# Side-chain replacements in a minibinder for a development/cell death domain

The target was a development/cell death domain-containing protein from Pentapetalae. Its site comprised several β-strands rich in nonpolar residues, with neighbouring loops and a helical stretch.

Target sequence: MNGSSRTTRGLWKDQFGGVIFGCKKTTINECLYKNLFGLPSSHFAYVKKIKPGLPVFLFNYTDRTLLGIFEAVSSGQMNIDPCAWTSEGYKTPFPAQVHHKPLG

Starting 93-residue minibinder: QLKIRITKKFLKNLIKYLDDDDDDDDDEDFKVEFKGGPNVRVEQEIDEDGNQITVTIKPKSDDEDEPVEIELKIIVNGKEYIMRLMILGWRNQ

Here is the predicted structure of the unmutated complex.
Amino acid sequence: MNGSSRTTRGLWKDQFGGVIFGCKKTTINECLYKNLFGLPSSHFAYVKKIKPGLPVFLFNYTDRTLLGIFEAVSSGQMNIDPCAWTSEGYKTPFPAQVHHKPLG
Amino acid sequence: QLKIRITKKFLKNLIKYLDDDDDDDDDEDFKVEFKGGPNVRVEQEIDEDGNQITVTIKPKSDDEDEPVEIELKIIVNGKEYIMRLMILGWRNQ
């Protein structure tokens, strides 16, 4: 039985094993409620590299804690929810986005 | 500079993901090491109770849009798990 070789899961020589997304007290509830992480458009070059299955961790800058563990369920893309983190239907300040689910 | 508090419980959950056939977290014998690279310095401190690790990340660049890459190594029961982590949005949004 070769089950012990499964320890290579998450061990990537030339790839990232996970991504930490920053959030703060005012944005974290919507991140969790909508299963959505987002960053400014200037970060899209890196967000687009996120593929389904990649571990994702959420960092709360307000209390400096690391939350998780999640995984991406989509590739990173622009404007999954174009109005997220705004009131009154304005355009999201964080359009570089990824859907997530609990890691499992 | 960025400080991240990471609990032992969080690390045990990560180990469970990395090693899905091993029931190895009933004691306190795992070791965790965060490493930086040429563009980022990393320091870590374990609290007195061993329940939390504080990782201080000191990027050399002040560029808010530049991601930070660090390495996490976990050693548990003689097994080594290495995970490269990219930190996005590490500055307050």

All structures were computed, and each effect reflects how a prediction model rated the interface, not a measurement. Binder strands 1 and 6 paired with target strands around L66 and G18–I20, respectively, while helix 1 lay across target F57 and I69. Each mutant was compared with its parent, the best design up to that point. Replaced residues always belong to the binder.

## 1. D65→N

D65, in a binder loop, rested against target H43. The mutant scored about level with the parent and was not kept. Asparagine hydrogen-bonded to target S42 instead, apparently an even exchange.

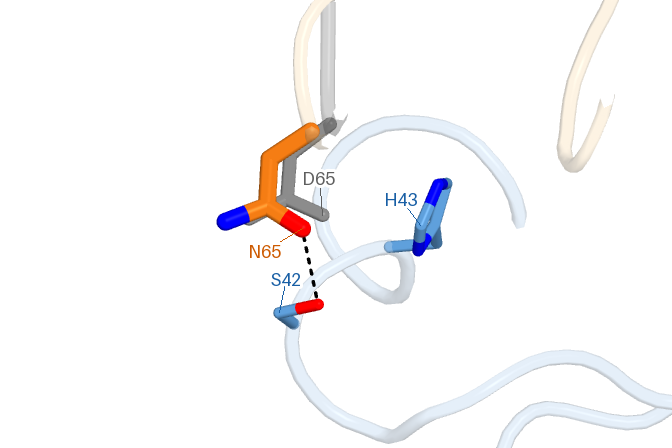
D65→N near target S42 and H43, with the old side chain gray, the new one orange and target residues blue. The close-ups each come from a single predicted structure, whose polar contacts are dashed; the description keeps to bonds found in a majority of the models.

## 2. I4→M

I4, on strand 1, contacted target F59. Its replacement was expected to enhance affinity, and the mutant became the parent. Methionine reached both F59 and target I20, suggesting that a longer, flexible chain suited this nonpolar surface. The gain came despite lost backbone hydrogen bonds from binder L88 to target G22 and binder R91 to target Y61.

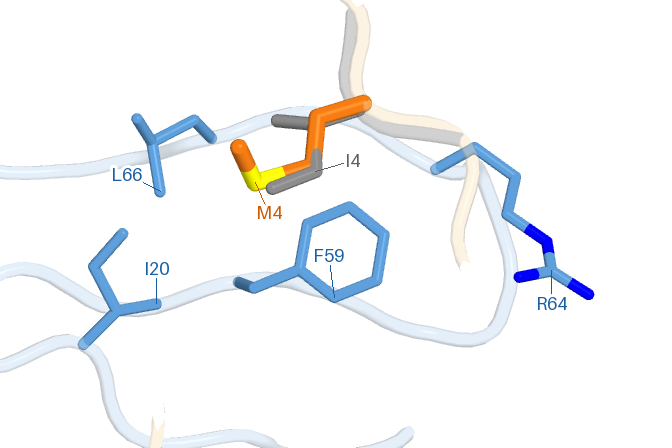
I4→M with target I20, F59, R64 and L66.

## 3. N92→Y

Loop residue N92 had no lasting contact with the target. Predicted affinity was essentially unchanged, so the parent stayed. Tyrosine lay against target P40 and H43, but added contact near the binder's tail apparently mattered little.

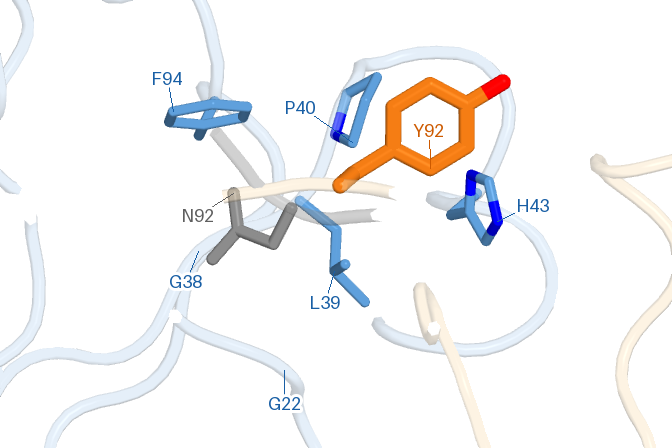
N92→Y near target L39, P40 and H43.

## 4. K35→R

K35, on strand 2, lay away from the interface. The mutant scored alongside the parent and was set aside. Arginine preserved the charge and likewise found no steady partner on the target.

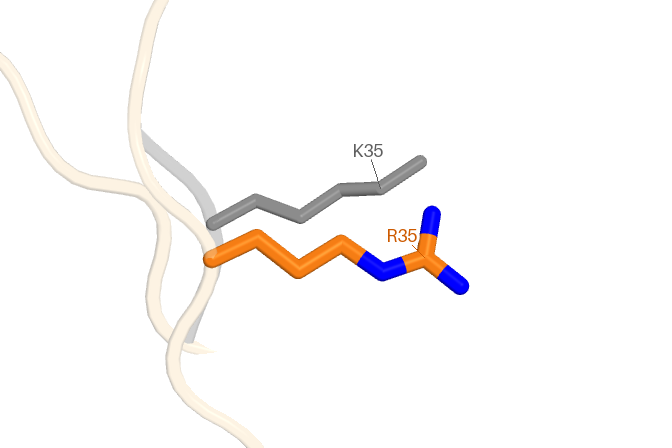
K35→R, with no target residue near enough to show.

## 5. F10→D, P67→W, R84→Q and N92→R

F10, in helix 1, covered target F57 and L66–I69, and loop residue P67 touched target Y46. R84, on strand 6, made a backbone bond with target G18, while N92 had no partner.

This combination scored below the parent and was discarded. W67 and Q84 both reached target F16, and R92 remained free, but D10 retained only target L66. A carboxylate on a hydrophobic patch was the likeliest cost, although it was not tested alone.

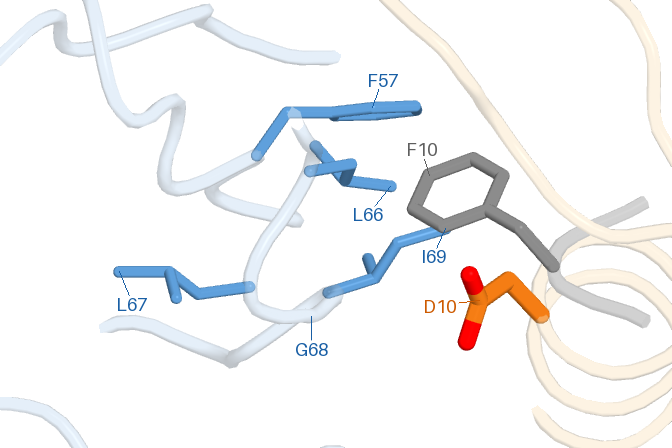
F10→D with target F57 and L66–I69.

## 6. K3→Y, D65→N, M86→A and L88→G

K3, on strand 1, grazed target F59 and R64, and D65 skimmed target S42, H43 and Y46. On strand 6, M86 contacted target Y46, while L88 lay against target V19, L39 and Y46.

Together the replacements were expected to reduce affinity, and none was retained. Y3 and N65 made only glancing contacts, and A86 touched target F16 and Y46. G88 kept its backbone bond to target I20 but lost the leucine's packing. That loss, with glycine's poor fit for strands, may have been responsible.

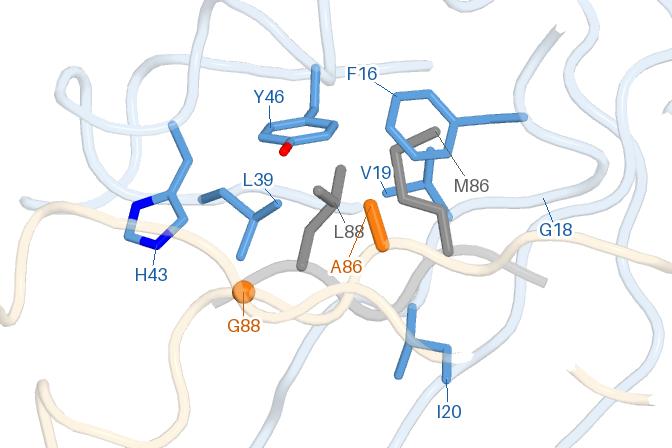
L88→G and M86→A with target F16, V19, I20, L39 and Y46.

## 7. L14→M

L14, in helix 1, sat against target F57 and I69. The mutant scored below the parent, which was retained. Methionine met the same residues, while binder W90 lost contact with target Y61. The local contacts did not explain the decline, though leucine's branched shape may have fitted better.

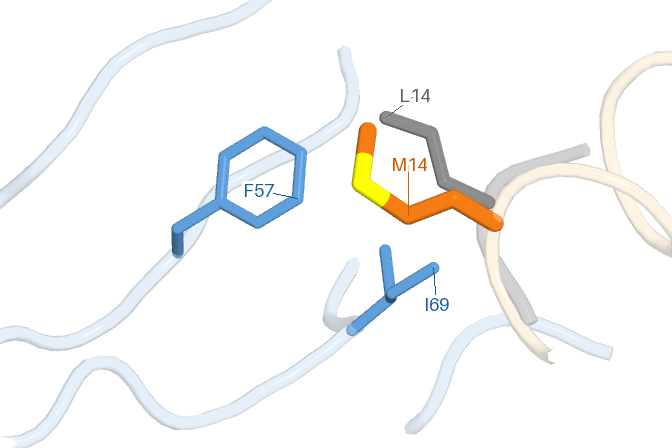
L14→M with target F57 and I69.

## 8. F10→M, Y17→F, I82→L and R84→W

In helix 1, F10 covered target F57 and L66–I69, and Y17 touched target P55 and L103. On strand 6, I82 brushed target F16, and R84 paired with target G18.

Predicted affinity fell, and the set was dropped. M10 lost target F57 and L67, whereas F17 added target E71 and G104. L82 grazed target L11 and W12, and W84 reached target F16. With gains and losses mixed, no single cause stood out.

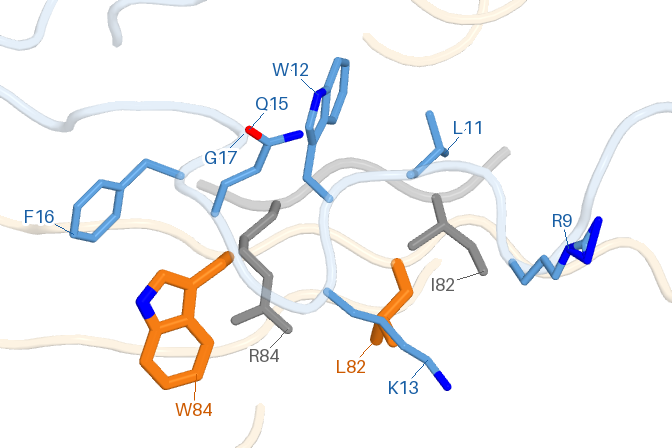
R84→W and I82→L near target L11, W12, F16 and G17.

## 9. L14→E, R84→S, L85→F and I87→V

L14 contacted target F57 and I69. Along strand 6, R84 bonded to the backbone of target G18, L85 lay on target G18, I20 and F57, and I87 touched I20.

The mutant scored far below the parent and was abandoned. It could not be placed reliably on the target, so its contacts were unknown. Burying a charge at position 14 or crowding position 85 could each have disrupted the interface.

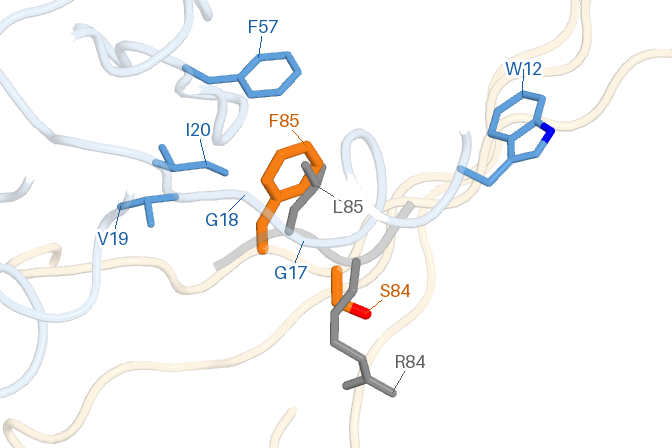
L85→F and R84→S near target G17–I20 and F57.

## 10. I87→S

I87, on strand 6, leaned on target I20. This replacement was expected to reduce affinity and was not adopted. Serine still touched I20, but its small, polar side chain probably buried less nonpolar surface and supported the strand less well.

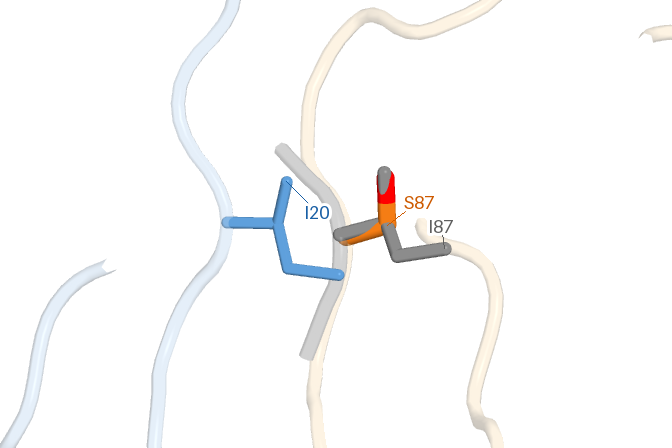
I87→S with target I20.

## 11. K3→I

K3 made only fleeting contact with target F59 and R64. No appreciable change in affinity was predicted, and the parent stood. Isoleucine settled against R64, apparently to little benefit.

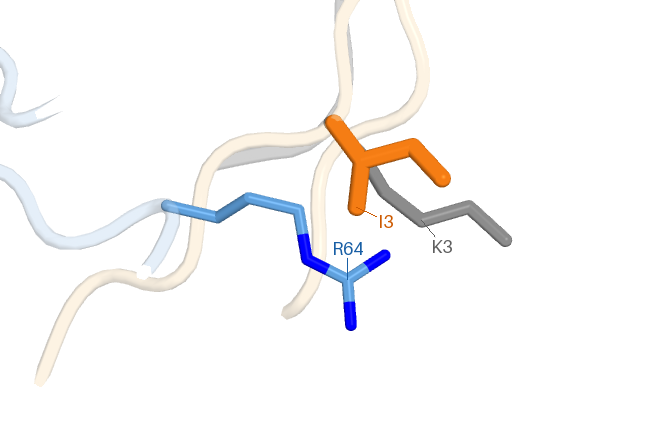
K3→I with target R64.

## 12. K3→E

The same lysine, at the fringe of target F59 and R64, was given the opposite charge. This mutant also scored level with the parent and was left behind. Glutamate formed no salt bridge with R64, suggesting that this side chain contributed little whatever its charge.

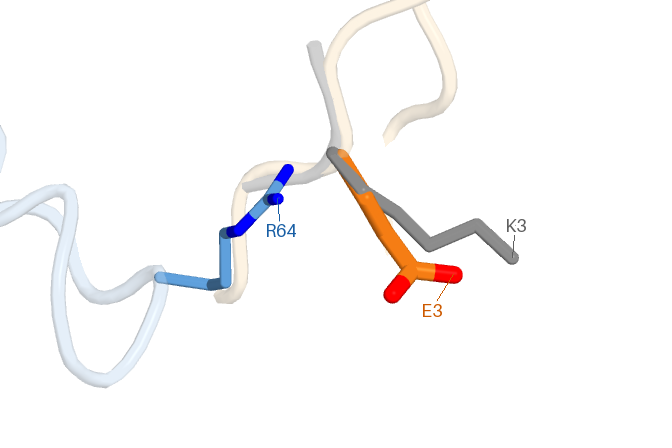
K3→E with target R64.

## 13. E66→Q

Loop residue E66 lightly brushed target Y46. The parent remained, since expected affinity hardly moved. Glutamine made no steady contact, so the original touch was probably dispensable.

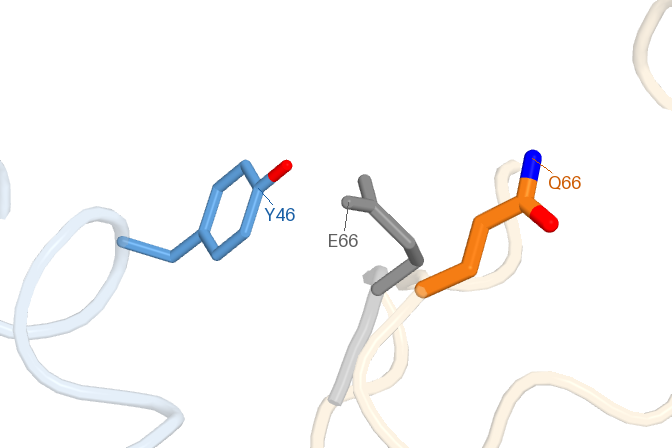
E66→Q near target Y46.

## 14. E80→A

E80, on strand 6, had no persistent target partner in this parent. The mutant scored much the same and was not carried forward. Alanine only grazed target S4 and R6, so little seemed lost or gained.

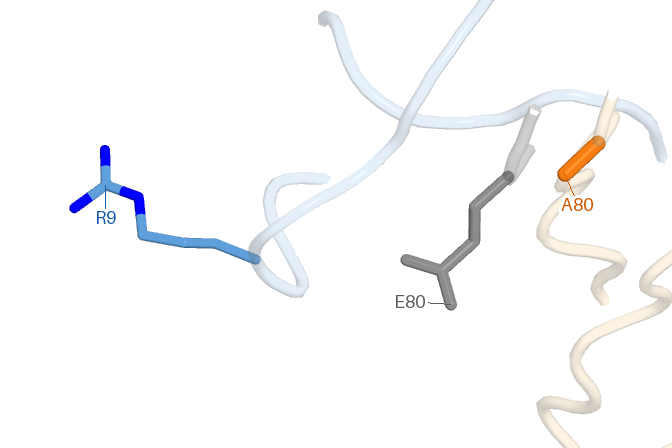
E80→A near target R9.

## 15. F10→L, E64→P, D65→N and M86→L

F10 covered target F57 and L66–I69. Loop residues E64 and D65 skimmed target H43, with D65 also near S42 and Y46. M86 touched target Y46 and paired with the backbone of target G18 and I20.

The combination was expected to enhance affinity and became the new parent. L10 held target L66, G68 and I69, so an aromatic ring was not essential there. P64 still grazed target H43, N65 hydrogen-bonded to target S42, and L86 added target F16 while keeping the strand pairing. Elsewhere, binder Y17 gained a hydrogen bond to the backbone of target G53.

The leucines may have fitted more snugly, and proline may have stiffened the loop. No replacement could be credited individually, and D65→N alone had been neutral in the starting design.

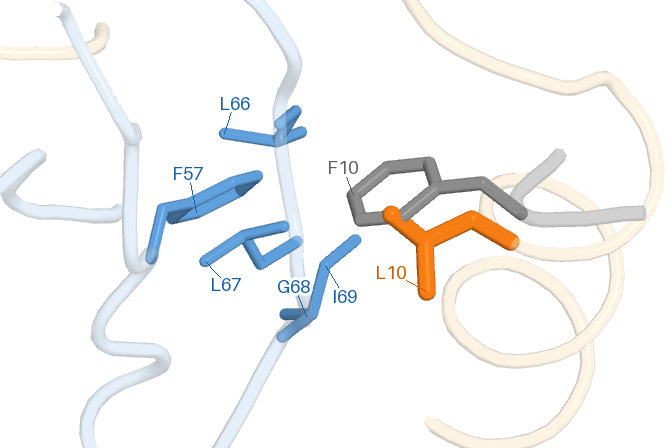
F10→L with target F57 and L66–I69.

## 16. Y17→F, L85→V, G89→S and Q93→L

Y17 hydrogen-bonded with target R9 and G53 and lay against target P55, E71, L103 and G104. L85 contacted target G18, I20 and F57. In the terminal loop, G89 grazed target L39 and H43, and Q93 touched target Y61.

The mutant scored below its parent and was not kept. F17 preserved the packing but lost the hydrogen bonds, and V85 retained only target I20. S89 met target H43, while L93 shifted to target G22, C23, K24 and F94. The losses at positions 17 and 85 plausibly outweighed these additions.

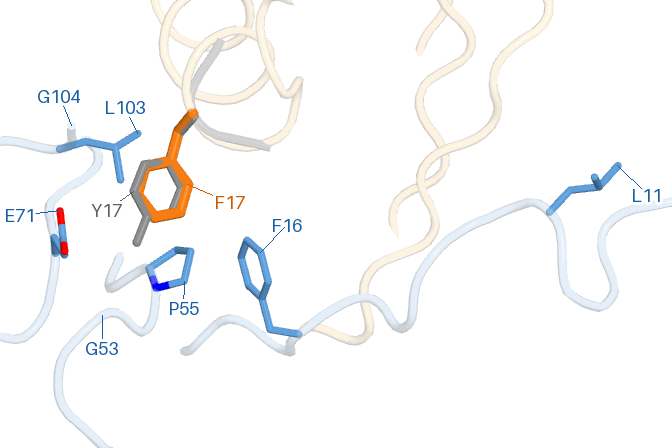
Y17→F with target G53, P55, E71, L103 and G104.

## 17. Q1→D

Q1, at the binder's amino terminus, had no steady target contact. Its replacement was expected to reduce affinity, leaving the parent in place. Aspartate just reached target R64, and binder L88 regained its backbone bond with target G22. Neither change explained the result.

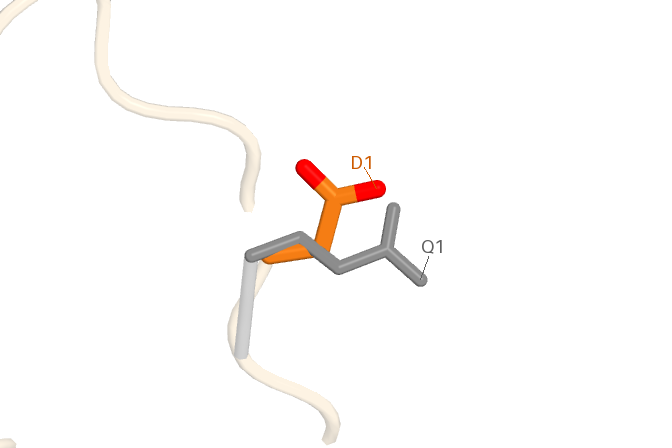
Q1→D, with no target residue near enough to show.

## The resulting design

Mutant 15 was the best overall, carrying I4→M, F10→L, E64→P, D65→N and M86→L. It scored far above the starting design, with a confidently predicted interface.

Final sequence: QLKMRITKKLLKNLIKYLDDDDDDDDDEDFKVEFKGGPNVRVEQEIDEDGNQITVTIKPKSDDPNEPVEIELKIIVNGKEYIMRLLILGWRNQ

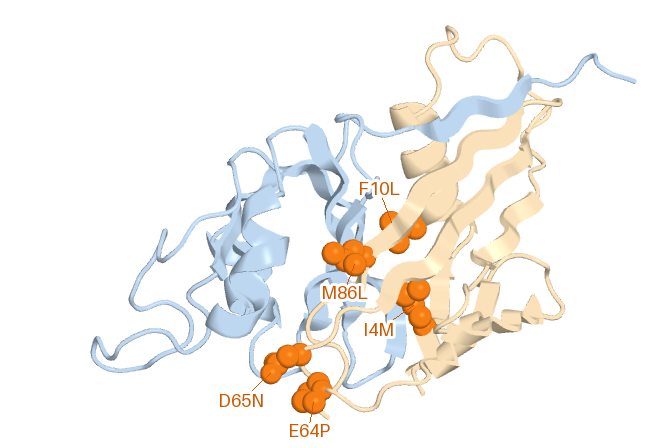
The final complex, with the target pale blue, the binder pale orange and side chains that differ from the start as orange spheres.

## What the predictions favored

The favored binder paired its strands with the target's backbone: R5 with target R64 and L66, positions 84–88 with target G17–I20, and, in the final model, E80 and I82 with target S5–R9.

Nonpolar side chains surrounded this pairing. The best single-replacement evidence favored methionine at position 4 against target I20 and F59, leucine at 14 against target F57 and I69, and isoleucine at 87 against target I20. Combined replacements suggested leucines at 10, 85, 86 and 88, and a tyrosine at 17 able to hydrogen-bond to target G53.

The predictions argued against a small polar residue at 87 and, for unclear reasons, aspartate at 1. Less directly, they disfavored acidic residues at 10 or 14 and shortened side chains at 85 or 88. Single replacements at 3, 35, 65, 66, 80 and 92 made little predicted difference, even when they added contacts.